The target is a Microbacterium protein of the polyketide cyclase / dehydrase and lipid transport family.

Target sequence: MDHRYGFVSRWTVGAPRERCWDEVERMLRPGGSGAHWWPGVTVSDGPALLAAGEGLTLIVRSPLGYRLRVRLRLTEVVAGEMLAASSTGDLRGAGSLMIEPGAAAGESVLTIRWDVATTRAWMNATGWLLRPAFERAHTRVMAHGEAGLRRALDGSV

Starting nanobody, numbered sequentially along the chain: EVQLVESGGRLVRTGGSLRLSCAASGRTLSDFLVGWFRQAPGKEREVVAAIFFSAGYTWHADFVKGRFTISRDNAKNTVYLQMNSLKPEDTAVYYCAALDVDADDPDTFQYWGQGTQVTVSS

This is the structural model for those sequences.
């Protein structure tokens, strides 16, 4: 419990939900989708189709120099709308991504939630000290994701 | 696999300044969280400051905030502790320690120097 983190990130992008979903799906599927538009996040073992029960592995490189290997199992997939997953590995818990229409026409809001606990011994031993650094690292990873998605959407992919 | 050697500890007067160095050999510190710890006679060891070597992100304990600054030099594979406005209660052996953040199984700091004595006189 004392090693738990709750994060919510909201990305507003100038593209319809279907295009946002296509970019998310492309990042998560097999076939050379490594570090596409999200620098520092690599997907391995991605499923051929996004469906509940399928798994994938995220490798997240922190701006602080460490890497997290996170195994996701999809628990809910609603195409064009949302993904939910349980996680194991270096982060244990749950995560979700939801895509909703934005306030302006042609705009979407992606809401990404993480409710996880760190499992790496050194992170747990230093969390009382370094929690703000870990939180700041998460914020930077998410900012890179938002900027990357915007670039991918602008590049007509 | 990494050896740490502290230097720079000496006797100084209250209000003085001192810079400690922690030179690393064997491996680069690029994948390490590096900390300065201190231990006064009869007291428990305590963390003073820490730095993620590659990123340069730093943390300082409240009891030294504004007085001590941790820093590093990538080219020299070295971490420093600049100590200003020294007080008699800062008297301790200061240790440099490193934790490999990419290793599979560290619980705590794995590598320790032998320490350098800092003495602050009235």

Every structure and outcome here is predicted by computation, not measured.

## Design 1

What does Phe52Leu + Leu99Phe do to the nanobody, given that both original residues touch target Trp122, and Phe52 also meets target Leu64 and Leu130?

The design ranks lower than the starting nanobody, which remains the reference. No reliable pose emerges, so contacts cannot explain why.

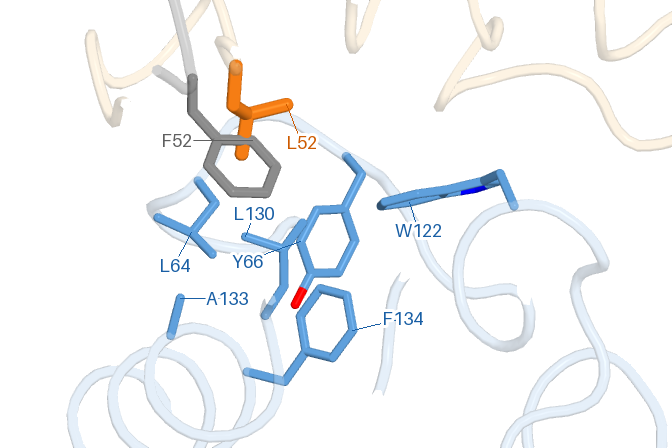
Phe52Leu near target Leu64, Trp122 and Leu130, with the old side chain gray, the new one orange and target residues blue. The close-ups each come from a single predicted structure, whose polar contacts are dashed; the description keeps to bonds found in a majority of the models.

## Design 2

In CDR3, Val101 rests against target Tyr66 and Trp122, Asp102 forms a salt bridge with target Arg67, and Asp107 grazes the helix around target Ala121. How does Val101Leu + Asp102Asn + Asp107Pro fare?

It ranks higher and becomes the reference. Leu101 additionally reaches target Gly65, while Pro107 stays peripheral. Asn102 gives up the salt bridge but lies against target Tyr66 and Arg67, keeping a hydrogen bond to the Arg67 backbone and adding one to Gly65. This fit may outweigh the lost charge, though no mutation is isolated.

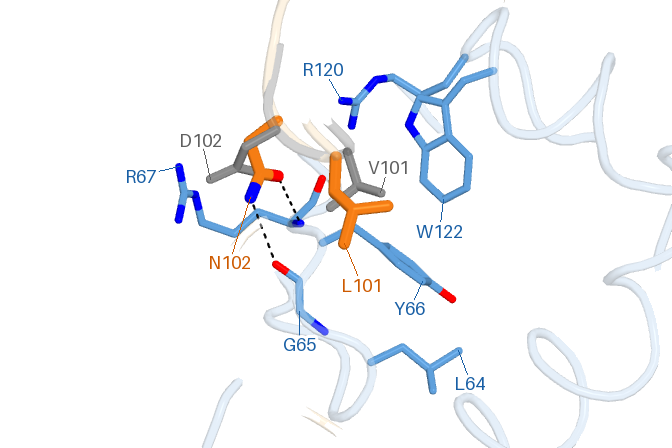
Val101Leu + Asp102Asn beside target Gly65, Tyr66, Arg67 and Trp122.

## Design 3

Ser54 in CDR2 has no stable contact, while binder Leu101 touches target Gly65, Tyr66 and Trp122. What follows from Ser54Ile + Leu101Val?

The pair ranks higher and is carried forward. Ile54 brushes target Leu64 and Gly65, and the restored valine loses only the Gly65 contact. Either extra hydrophobic surface or a better-fitting valine could be responsible.

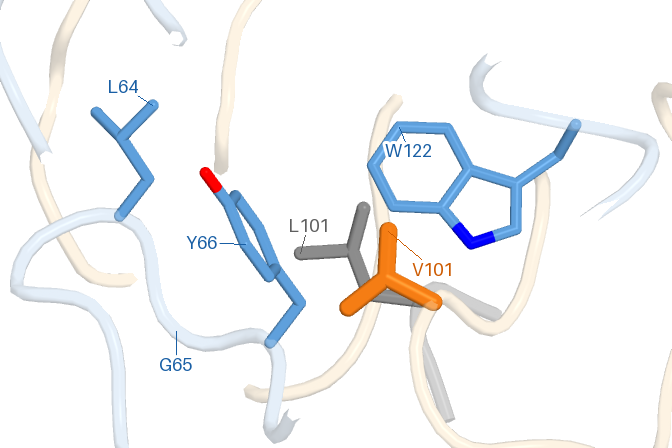
Leu101Val beside target Gly65, Tyr66 and Trp122.

## Design 4

What happens with Val101Gln + Pro107Trp, when the valine sits against target Tyr66 and Trp122 and the proline against target Ala121?

This design ranks far lower and cannot be placed confidently on the target. Polar glutamine may suit the aromatic patch poorly, or tryptophan may crowd the helix.

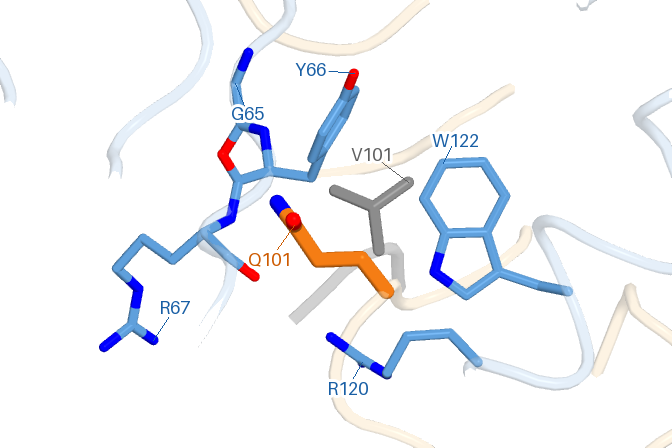
Val101Gln laid onto the reference pose, near target Tyr66 and Trp122.

## Design 5

Leu33 in CDR1 and Phe52 in CDR2 share target Leu130, and binder Pro107 touches target Ala121. Where does Leu33Phe + Phe52Trp + Pro107Arg rank?

Far lower than the reference. Phe33 keeps its contact, and Trp52 adds target Tyr66, Phe134 and a hydrogen bond to the Leu64 backbone. However, Arg107 finds no steady partner, and binder Tyr57 leaves Leu64. The larger rings may disturb neighboring packing.

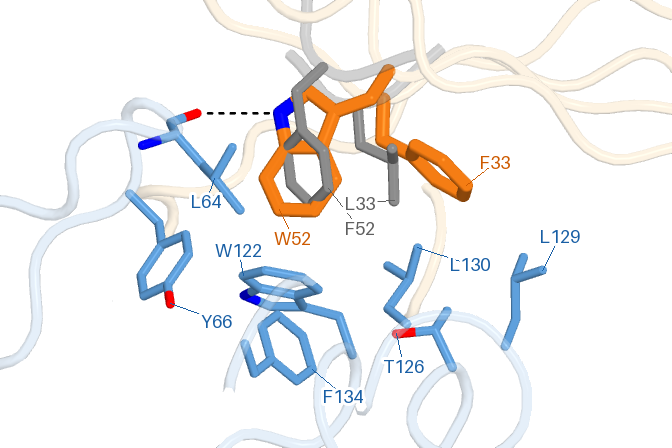
Phe52Trp + Leu33Phe near target Leu64, Leu130 and Phe134.

## Design 6

Trp59 in CDR2 covers target Leu129 and Leu130 and hydrogen-bonds to the Leu129 backbone, while binder Leu99 meets target Trp122. What does Trp59Phe + Leu99Val do?

It ranks lower. Both hydrophobic contacts persist, and Phe59 also reaches target Ala133. Elsewhere, binder Phe52 and Thr108 gain target Tyr66 and Ala125, respectively. These gains may not offset the lost indole hydrogen bond or valine's shorter reach.

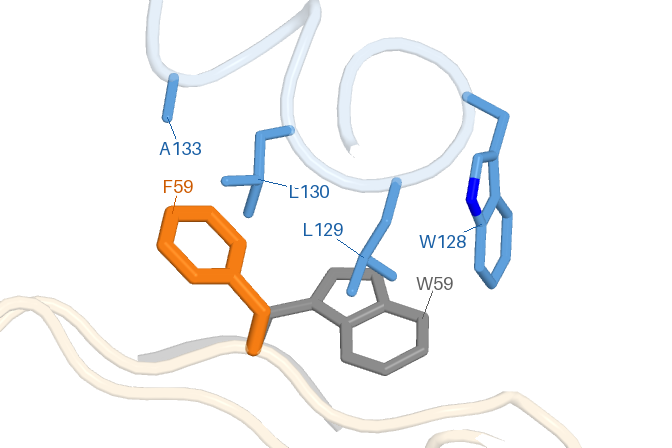
Trp59Phe beside target Leu129, Leu130 and Ala133.

## Design 7

Binder Ala103 hydrogen-bonds through its backbone to target Arg120, and binder Pro107 still rests on target Ala121. How does Ala103Gly + Pro107Ala compare?

Ranking higher, it becomes the reference. Both new residues only skim the target, but binder Asp105 now nestles against target Arg120 and Ala121, forming a salt bridge with the arginine. A more flexible CDR3 plausibly lets the aspartate settle there.

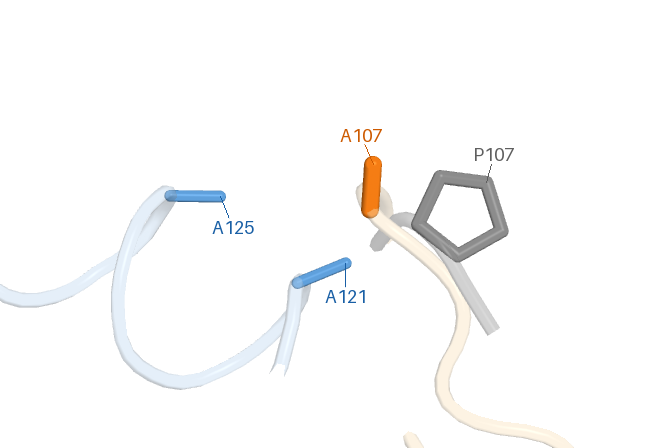
Pro107Ala near target Ala121 and Ala125.

## Design 8

Tyr57 in CDR2 lies against target Leu64, Ala133 and Arg136. Binder Asp105 pairs with target Arg120 and hydrogen-bonds to the target backbone at Ala121 and Trp122. What comes of Tyr57Arg + Asp105Asn?

The result ranks far lower. Arg57 approaches target Arg136 and Arg140, Asn105 retains only the Ala121 bond, and binder Leu33 and Val47 lose their helix contacts. Charge repulsion and the missing salt bridge are both likely costs.

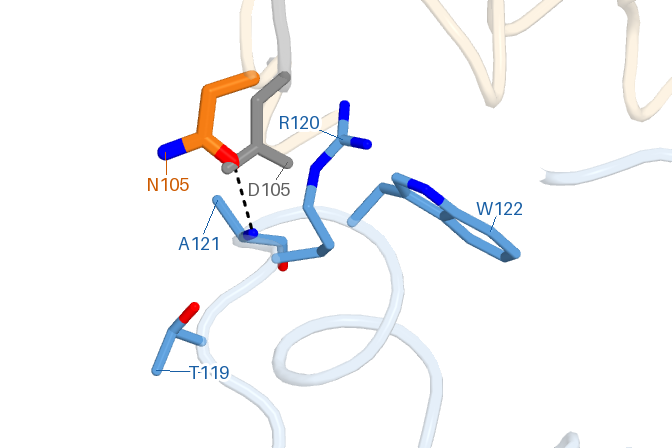
Asp105Asn beside target Arg120, Ala121 and Trp122.

## Design 9

In this reference, binder Trp59 touches only target Leu129, while binder Tyr57 spans target Leu64, Ala133 and Arg136. How does Tyr57Met + Trp59Phe fare?

It ranks lower. Phe59 adds target Leu130 and Ala133, but Met57 loses Arg136. A flat ring may suit that arginine better, although Trp59Phe, also present in Design 6, could contribute.

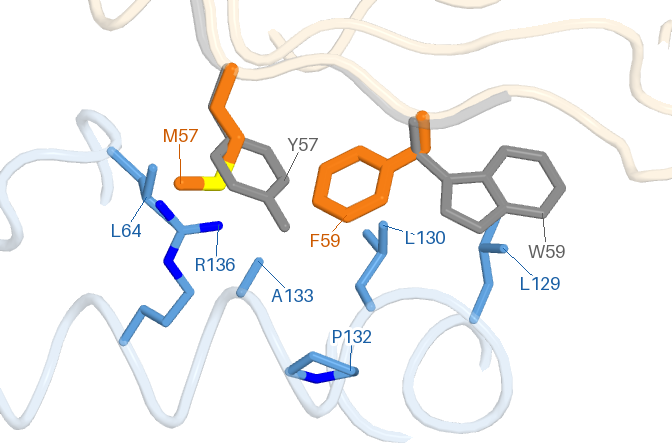
Tyr57Met + Trp59Phe near target Leu129, Ala133 and Arg136.

## Design 10

What is the effect of Asp31Phe + Tyr57Leu, which replaces a CDR1 aspartate grazing target Arg67 and the tyrosine against target Arg136?

The pair ranks far lower. Phe31 meets target Gly65, and Leu57 keeps target Leu64 and Ala133 but misses Arg136. Framework Val47 also loses target Trp128. Hydrophobicity alone seems insufficient at position 57, though Phe31 may share the blame.

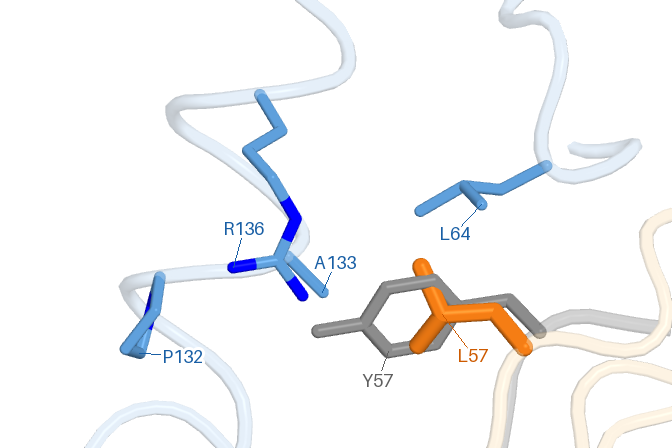
Tyr57Leu beside target Leu64, Ala133 and Arg136.

## Design 11

Binder Tyr57 reaches target Arg136, binder Asn102 bonds to the target backbone at Gly65 and Arg67, and binder Ala107 skims the helix. Where does Tyr57Trp + Asn102Gln + Ala107Glu land?

It ranks far lower. Trp57 exchanges Arg136 for target Leu130, Gln102 keeps only the Gly65 bond, and Glu107 remains marginal. Binder Val101 loses its backbone hydrogen bonds to target Arg120 and Trp122, suggesting that CDR3 is displaced.

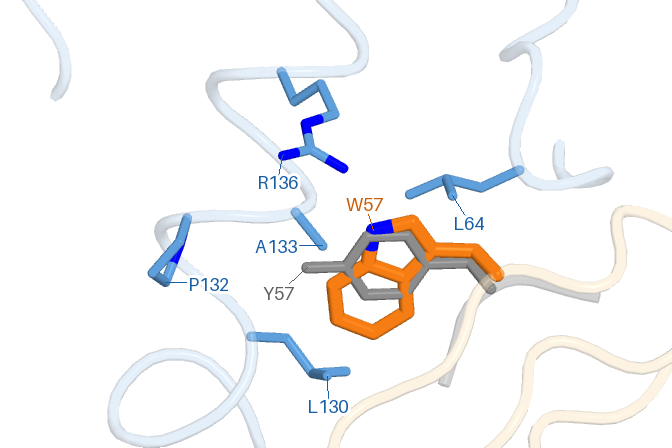
Tyr57Trp near target Leu64, Leu130 and Arg136.

## Design 12

Ala55 in CDR2 touches target Leu64, and binder Asn102 lines the target strand from Gly65 to Arg67. What about Ala55Trp + Asn102Gln?

This combination ranks far lower, even though Trp55 adds target Pro63 and Ala137 and binder Ile54 closes onto Leu64. Again Gln102 holds only Gly65, and binder Val101 loses its bond to target Arg120. The recurring pattern suggests that glutamine's extra methylene misplaces the amide, although it is never tested alone.

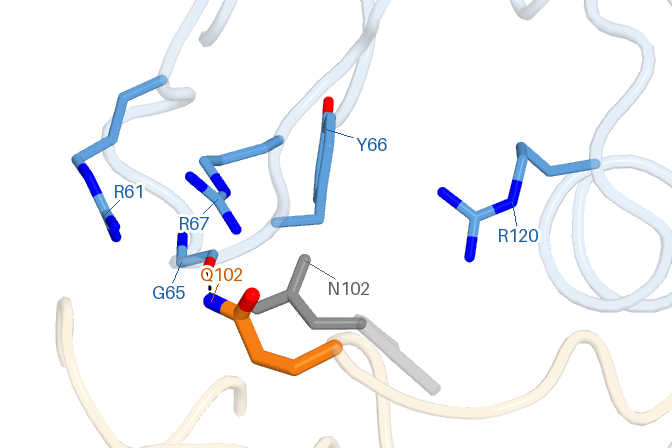
Asn102Gln beside target Gly65, Tyr66 and Arg67.

## Design 13

How does Tyr57Lys + Asn102Phe compare, replacing the ring against target Arg136 and the amide bonded to target Gly65 and Arg67?

It ranks far lower, with no dependable pose to inspect. Lysine might be repelled by Arg136, and phenylalanine's side chain cannot reproduce the amide's hydrogen bonds.

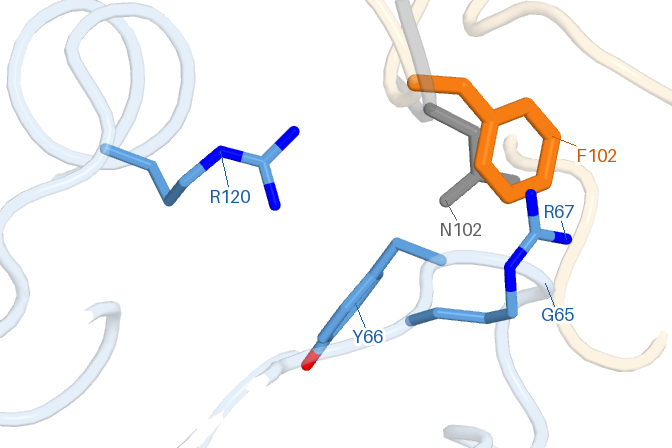
Asn102Phe laid onto the reference pose, near target Gly65, Tyr66 and Arg67.

## Design 14

Binder Val101 meets target Tyr66 and Trp122, and its neighbor Asn102 lies against target Tyr66 and Arg67. What does Val101Met + Asn102Tyr yield?

A design that ranks far lower. Met101 preserves valine's contacts, and Tyr102 keeps both strand hydrogen bonds but no longer packs against Arg67. Binder Tyr57 also loses target Arg136. Added bulk may strain the fit, though the contacts only partly explain so large a drop.

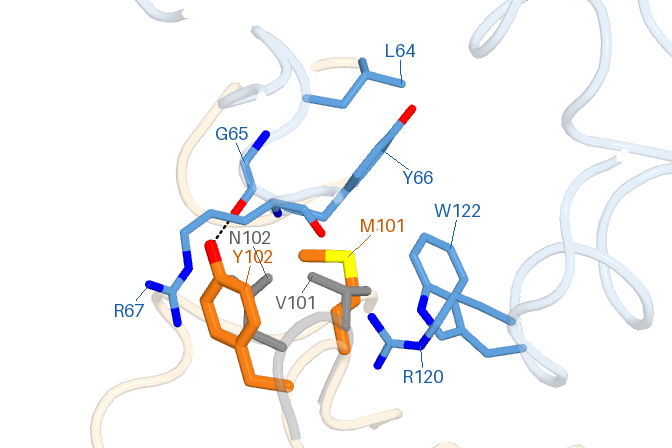
Val101Met + Asn102Tyr near target Tyr66, Arg67 and Trp122.

## Design 15

Binder Ile54 brushes target Leu64 and Gly65, binder Ala55 touches Leu64, and binder Leu99 meets target Trp122. How does Ile54Asp + Ala55Tyr + Leu99Met fare?

The trio ranks far lower. Asp54 has no lasting contact, Tyr55 adds target Pro63 and Gly65, and Met99 adds target Thr126. The contacts offer no clear cause, but charge or bulk may be unwelcome beside the target's nonpolar Leu64 loop.

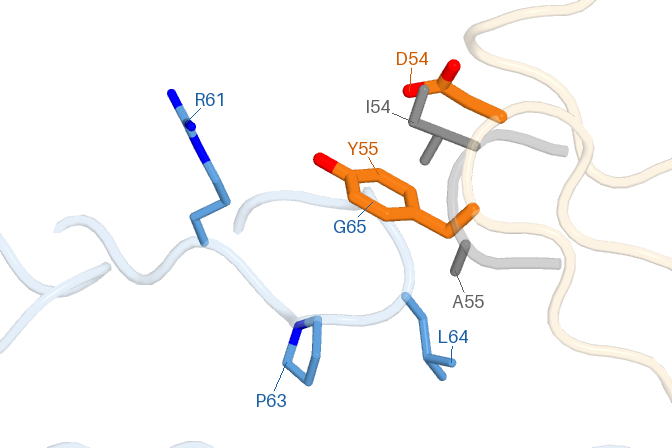
Ala55Tyr + Ile54Asp near target Pro63, Leu64 and Gly65.

## What the target wants

Design 7 is the best overall, ranking far higher than the start with a confidently predicted interface. Its net mutations are Ser54Ile + Asp102Asn + Ala103Gly + Asp107Ala.

Its sequence: EVQLVESGGRLVRTGGSLRLSCAASGRTLSDFLVGWFRQAPGKEREVVAAIFFIAGYTWHADFVKGRFTISRDNAKNTVYLQMNSLKPEDTAVYYCAALDVNGDDPATFQYWGQGTQVTVSS

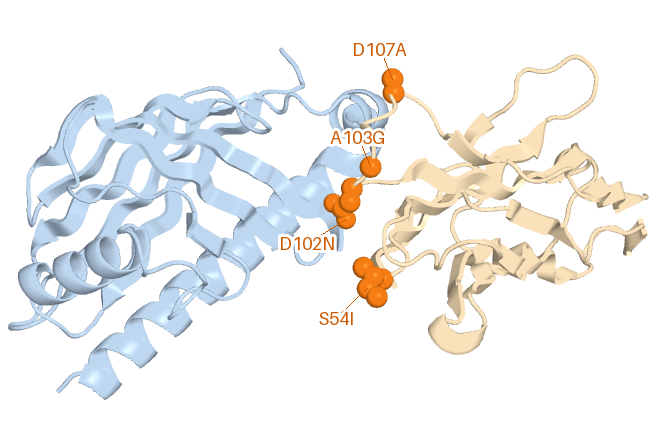
The final complex, with the target pale blue, the binder pale orange and side chains that differ from the start as orange spheres.

The predictions favor a closely fitted hydrophobic face. Binder Leu33, Val47 and Trp59 cover the target helix from Trp128 to Leu130, while binder Phe52, Leu99 and Val101 gather around target Trp122. Beside target Leu64, they favor a small residue at binder position 55 and a tyrosine at 57 that also reaches target Arg136.

In CDR3, they favor short polar side chains: Asn102 for the target backbone at Gly65 and Arg67, and negatively charged Asp105 for target Arg120. Small residues at 103 and 107 appear to permit that pairing, while backbone hydrogen bonds from binder Val101 and Pro106 anchor the loop.

Because the mutations come in groups, individual preferences remain inferences. With that caution, the predictions argue against positive charge at 57, longer side chains at 102, a neutral residue at 105 and larger rings at 52 or 55, even where those rings add contacts.